# Changes to a nanobody directed at an acylphosphatase

The target was an acylphosphatase from Actinomycetota: MLALHLTVSGRVQGVGFRWWAQNTARALGLAGRVRNLPDGRVEIIAQGEPDAVRRLLRFAIEAPTTTSRPGWVDDYDLSWPEPEPGKIGFYAG

The starting nanobody, numbered sequentially along the chain, was: QVQLQESGGGLVQAGGSLRLTCALSERPDRFLNLGWFRQPPGKEREFVASLIVVVDVTHYTDSVKGRFTISRDNAENTLYLQMNSLKTEDTAVYYCAAAPRRGSPRAESYDYWGQGTQVTVSS

Here is the predicted structure of the unmutated complex.
């Protein structure tokens, strides 16, 4: 089990990024959430199988996108928090 | 603290190749963005290449795409810059840099820097 806390900046709000992240994370079987932050960034919290978590990270920050990711990412900040037991599902908040 | 030391610089003929090495004092595990920057004579430091180690995502400035390759050896805690088809415009002091938690082509996203190694490309 691996957990990811990722915050991205760029053209990431108002472009469909959260729905892309939700759909992508669900397809990877990850639990967690994505939300817009008041400062214009997007926050992703995800956990699950280590390979799936790493794939989500790759898809979120790669350029050019291979997943039709909307907008673009200029900068990001990441950490590997402890996984939370019992988390189920991935949603946009 | 992450400490970085570059090596492999020197004098090389235009069209030639050179491989720069950056030794890291700690394992560059999946949290580290690693990069190469350069400072040409009389110019500001500029971005060359970056690597998100844990997922092998790379980015390159346009002027080096197809000629330079960033890579790493996790077992040896080492970052590389393979430079092929060198041009006189590639003459610069090359720096490796590390960011424990952030990534972008902007130098301010990098917290730790090496001392630099001189690359001189002669015509």

Binding was never measured, and every structure and outcome below is a computed prediction.

## Trial 1: P105L

With P105L in place, the binder was predicted to far outbind the starting design. This CDR3 proline had only grazed the target's D74. Leucine lay against target D75 and Y76 and formed a backbone hydrogen bond to D75, probably helped by the backbone NH that proline lacks. Binder G103 also paired backbones with target L78, and binder H59 reached target I61. The variant became the current lead.

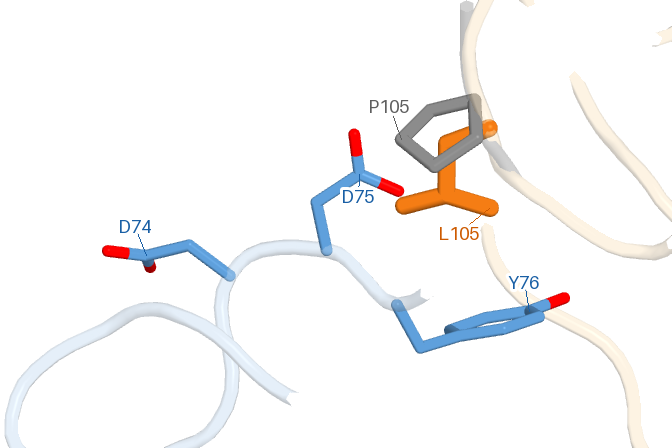
P105L beside target D74, D75 and Y76, with the old binder laid onto the new pose, the old side chain gray, the new one orange and target residues blue. Dashes in these pictures mark polar contacts in a single prediction; the description keeps to bonds found in a majority of the models.

## Trial 2: V57I+L105F

V57I+L105F was computed to be unfavorable for binding. In CDR2, I57 kept valine's contact with target R58 but lost target I61. F105 retained the backbone bond and touched target D74 and Y76 instead of D75 and Y76. Either enlargement may have fitted poorly, and neither was kept.

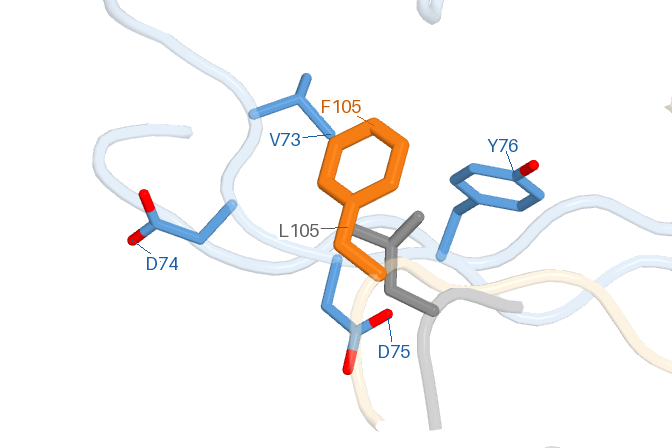
L105F beside target V73, D74, D75 and Y76.

## Trial 3: R30S+G103A

Changed by R30S+G103A, the binder was expected to bind about as strongly as the current lead. Neither residue at CDR1 position 30 touched the target consistently. A103 preserved the backbone pairing with target L78 and added side-chain contact, suggesting room for a methyl group. The lead was unchanged.

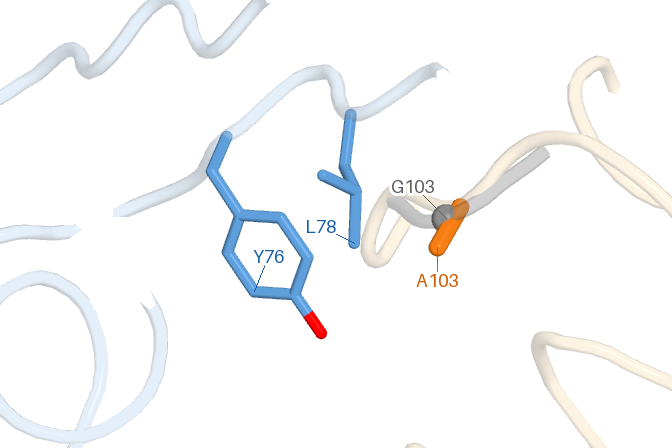
G103A beside target Y76 and L78.

## Trial 4: S104N+L105I

With S104N+L105I, the modelled binder underperformed the current lead. N104 turned serine's faint contacts into a hydrogen bond to target D77, but I105 no longer reached target Y76. Isoleucine branches closer to the backbone than leucine, and the lost contact may have outweighed the new bond. Both changes were dropped.

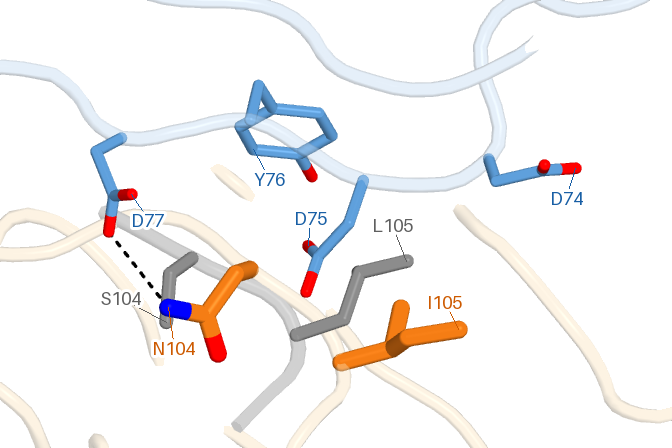
L105I and S104N beside target D74, D75, Y76 and D77.

## Trial 5: L32V

The predicted effect of L32V was favorable. In CDR1, leucine had rested against target L78 and W80, whereas valine touched only L78 in this model. A shorter hydrophobic side chain may have sat more comfortably, although the contacts did not explain the gain. V32 joined the current lead.

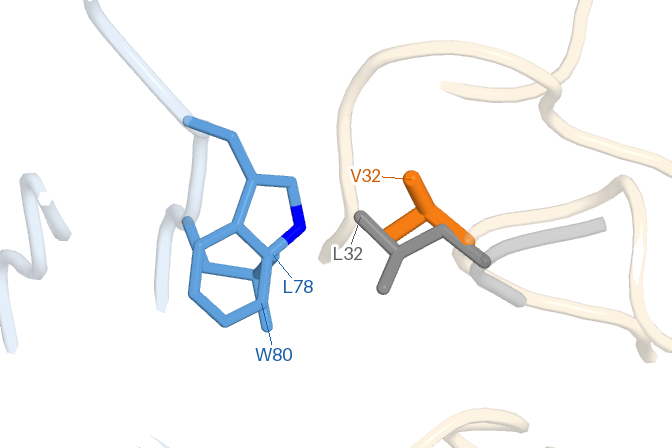
L32V beside target L78 and W80.

## Trial 6: V32F+L105K

Given V32F+L105K, the binder was predicted to bind far less strongly. F32 exchanged target L78 for W80. K105 kept leucine's contacts and added a hydrogen bond to the backbone of target D74. Crowding by the ring or partial burial of the charge could have been responsible, and the pair was discarded.

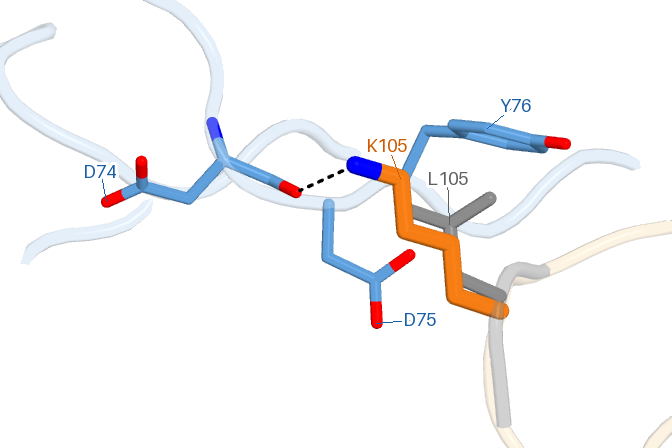
L105K beside target D74, D75 and Y76.

## Trial 7: L105R

With L105R alone, the binder fell far short of the current lead in the prediction. Arginine kept the backbone bond to target D75 and bonded to the backbone of D74, but gave up leucine's close fit against D75 and Y76. Binder N33 also lost its hydrogen bond to target Y76. Despite the neighboring aspartates, this site seemed to prefer nonpolar contact to positive charge. Leucine stayed.

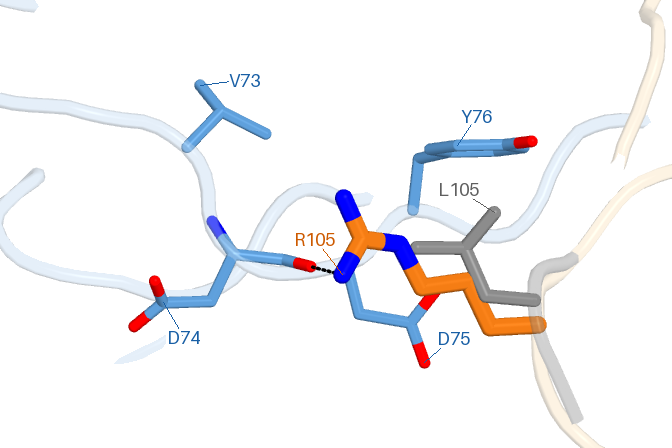
L105R beside target V73, D74, D75 and Y76.

## Trial 8: G103K

G103K was computed to be highly unfavorable. Glycine had paired its backbone with target L78, while the lysine variant could not be placed reliably on the target. Such a close approach of backbones may have left little room for a long, charged side chain. Glycine was retained.

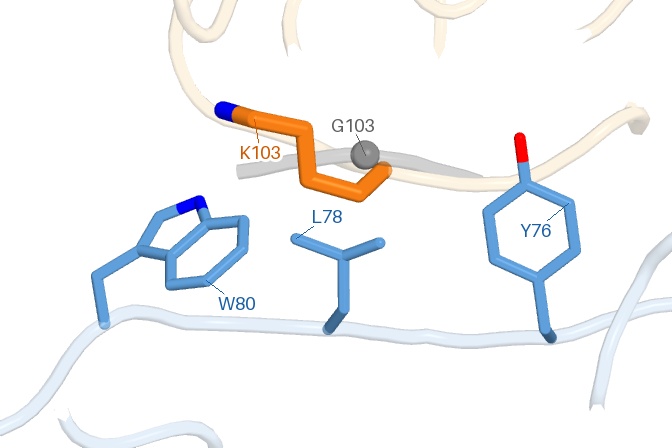
G103K beside target Y76, L78 and W80.

## Trial 9: V55I+R101K

Changed by V55I+R101K, the binder was expected to bind more strongly. In CDR2, I55 met the same target helix residues as valine, R54, L57 and R58, and kept the backbone bond to R58. K101 in CDR3 remained peripheral, like the arginine, and binder H59 slipped off target I61. The larger isoleucine may have covered the helix better, but its contribution was not isolated. Both changes entered the current lead.

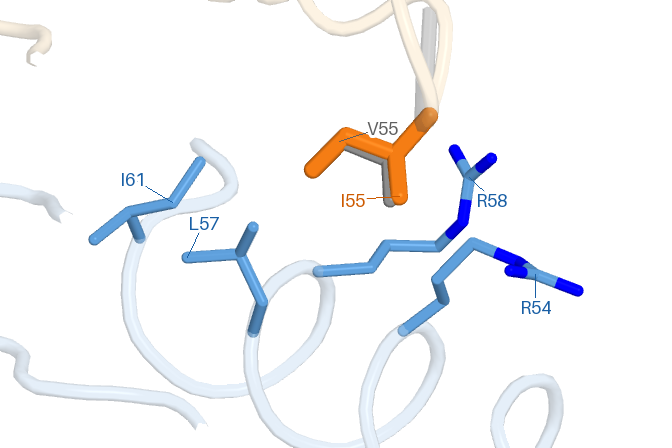
V55I beside target R54, L57, R58 and I61.

## Trial 10: I52T+V54E

With I52T+V54E in CDR2, the binder was predicted to outbind the current lead. T52 traded isoleucine's nonpolar contacts with target I61, Y76 and L78 for a hydrogen bond to Y76. E54 still lay against target R54 and W80 and added a salt bridge to R54. Meanwhile, binder I55 and H59 closed onto target I61. Well-matched polar partners plausibly helped, though neither change could take sole credit. Both were carried forward.

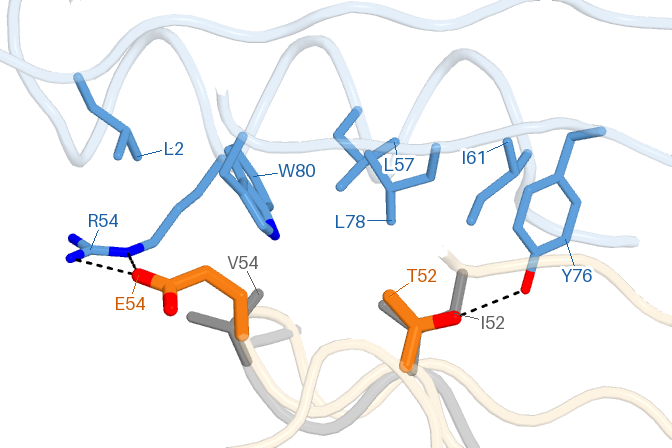
I52T and V54E beside target L2, R54, L57, I61, Y76, L78 and W80.

## Trial 11: G103E

The modelled effect of G103E was strongly unfavorable. Where glycine had bonded to the backbone of target L78, glutamate left the binding arrangement uncertain. Since lysine had done the same, bulk or charge in general seemed a likelier cause than the sign of the charge. The change was dropped.

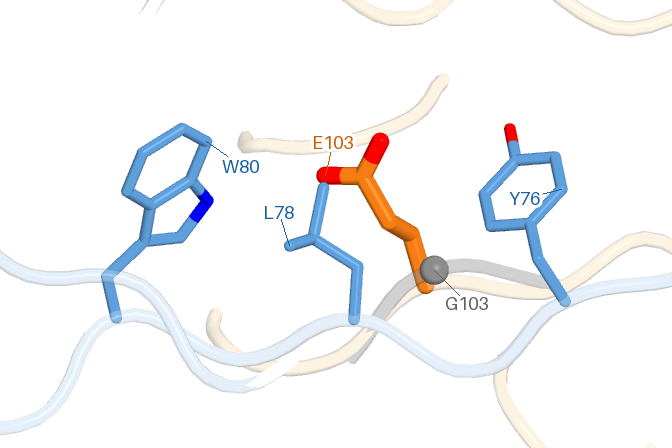
G103E beside target Y76, L78 and W80.

## Trial 12: L105R

Given L105R, the updated lead was predicted to bind less strongly. Arginine again bonded to the backbone of target D74. This time it stayed against D75, but it still lost Y76. A new salt bridge between binder R102 and target D77 apparently did not compensate, and leucine remained.

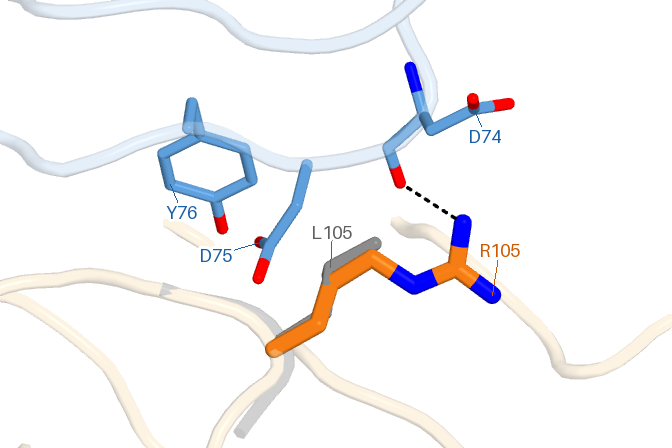
L105R beside target D74, D75 and Y76.

## Trial 13: I55L+R102G

With I55L+R102G, the binder was computed to underperform the current lead by a wide margin. L55 left target L57, R58 and I61, lost the backbone bond to R58, and settled against target L2, P50 and R54. Position 102 only brushed target L78 before and after. Leucine's shape may have suited the helix poorly, or glycine may have loosened CDR3. Neither was kept.

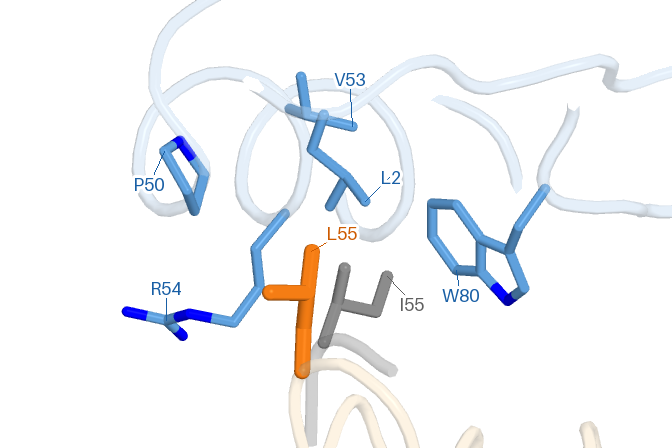
I55L beside target L2, P50, V53, R54 and W80, with the old binder laid onto the new pose.

## Trial 14: R102Y

R102Y had essentially no effect on predicted binding. Arginine had skimmed target L78, and tyrosine leaned on target S79 instead. This CDR3 side chain seemed to contribute little in either form, and the current lead kept R102.

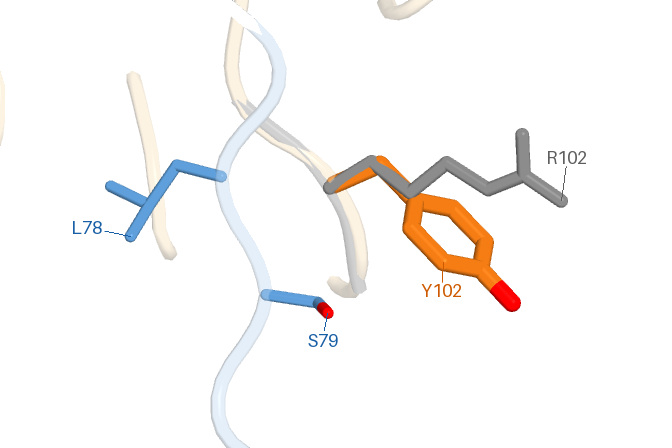
R102Y beside target L78 and S79.

## Trial 15: G103D

Changed by G103D, the binder was expected to bind much less strongly. Aspartate kept the backbone pairing with target L78, pressed against L78 and Y76, and hydrogen-bonded to Y76. Binder R102 and S104 gained contact with target D77. However, binder V32 lost target L78, N33 lost its bond to Y76, and I55 lost I61. Accommodating the charged side chain apparently disturbed the other loops, and glycine stayed.

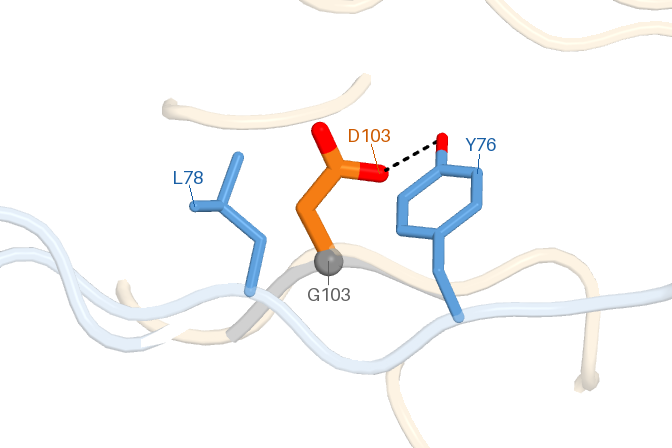
G103D beside target Y76 and L78.

## Trial 16: I55W+S104M

With I55W+S104M, the binder was predicted to fall well below the current lead. I55 had nestled against the target helix and S104 had lightly touched target D75 to D77, but the variant yielded no dependable pose. Tryptophan may have been too large for the helix site, although methionine could also have contributed. The pair was discarded.

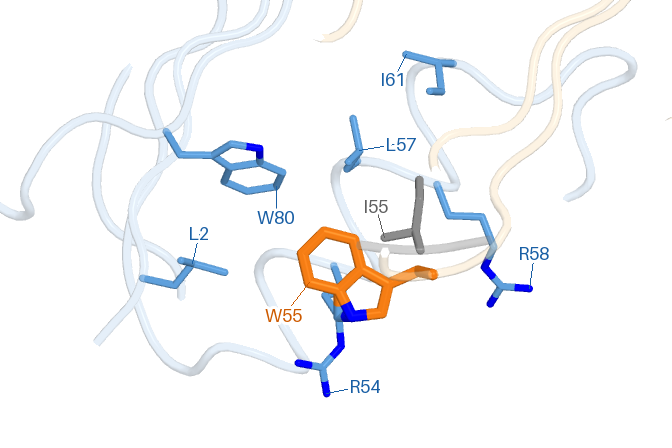
I55W beside target L2, R54, L57, R58, I61 and W80.

## Trial 17: N33L+L105M

N33L+L105M was modelled as unfavorable. In CDR1, L33 touched target Y76 but could not reproduce asparagine's hydrogen bond, while M105 preserved leucine's contacts. Binder H59 reached target Y76, but V32 lost the contact it had by then made with target W80, and R106 sat less closely on target D75. The missing hydrogen bond was a plausible cause, and the lead was unchanged.

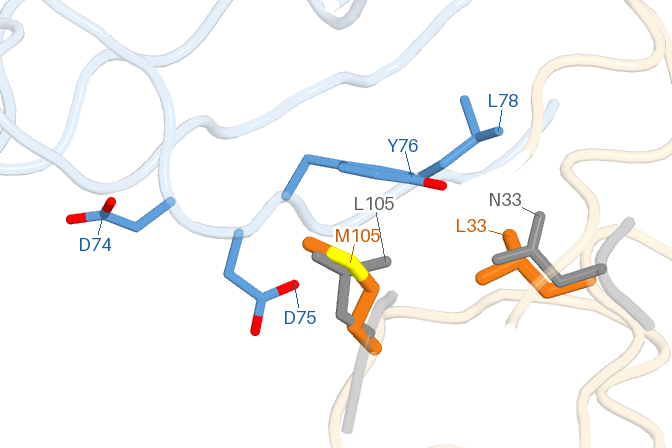
L105M and N33L beside target D74, D75, Y76 and L78.

## Trial 18: I55P+R106Y

Given I55P+R106Y, the binder was predicted to bind far less strongly. P55 kept most of isoleucine's helix contacts but not target I61. In CDR3, Y106 touched target D75 but forfeited arginine's salt bridges to D75 and D77, and binder E54 lost target W80. Binder R102 bridged to target D77 and V57 reached target E62, apparently without making up the losses. Neither change was kept.

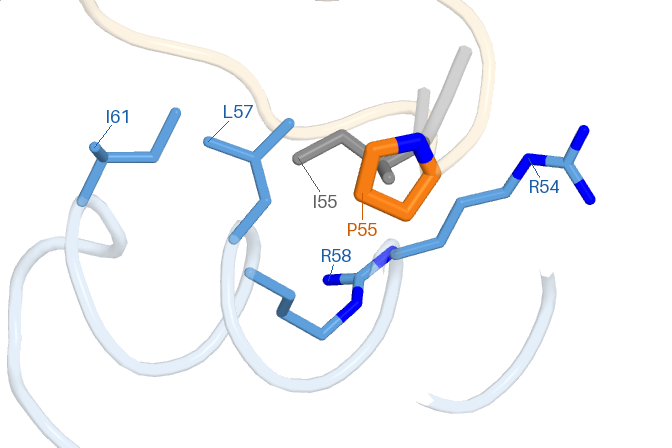
I55P beside target R54, L57, R58 and I61.

## Trial 19: N33R+L105I

With N33R+L105I, the modelled binder greatly underperformed the current lead. R33 still hydrogen-bonded to target Y76 and added a bond to its backbone, while I105 again missed Y76. Binder residues 102 to 104 gained contacts with target D77, but I55 and H59 both let go of target I61. The long arginine may have pushed CDR2 away, though the changes were not separated. Both were dropped.

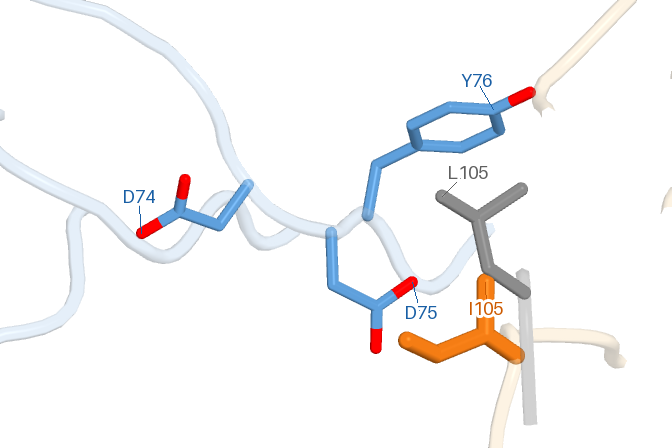
L105I beside target D74, D75 and Y76.

## What the predictions favor

The best design came from trial 10 and carried L32V+I52T+V54E+V55I+R101K+P105L. It had a confidently modelled interface and was predicted to bind far better than the starting nanobody.

Its sequence was: QVQLQESGGGLVQAGGSLRLTCALSERPDRFVNLGWFRQPPGKEREFVASLTVEIDVTHYTDSVKGRFTISRDNAENTLYLQMNSLKTEDTAVYYCAAAPKRGSLRAESYDYWGQGTQVTVSS

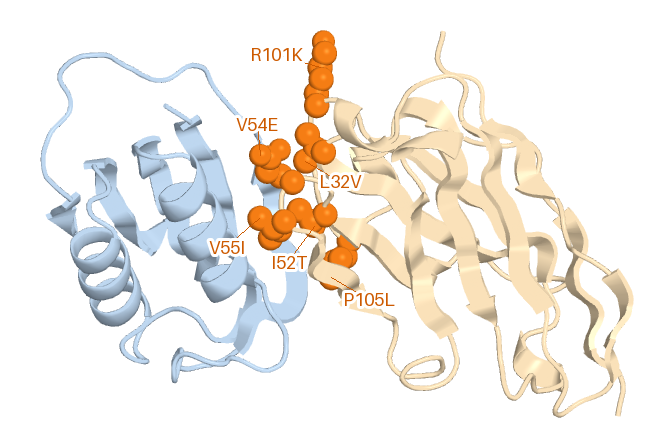
The whole final complex, with the target pale blue, the binder pale orange and the side chains that differ from the start as orange spheres.

Along the target strand from D75 to L78, the predictions favored backbone hydrogen bonds from binder positions 103 and 105. Position 103 needed glycine or at most alanine, and position 105 did best with leucine against target D75 and Y76. Binder R106 supplied the positive charge for target D75 and D77, while the small polar N33 and T52 bonded to target Y76.

On the target helix, the favored design placed isoleucine at binder position 55 against R54, L57, R58 and I61, with binder E54 countering target R54, V57 touching target R58 and H59 holding target I61. A compact valine at binder position 32 covered target L78 and W80.

The clearest things to avoid were charged side chains at binder position 103 and proline or arginine at 105. Leucine, tryptophan or proline at 55, leucine or arginine at 33, and tyrosine at 106 also fared poorly, though only in paired changes. Across the trials, an added hydrogen bond or salt bridge rarely improved predicted binding when the existing fit around target Y76 and I61 was given up.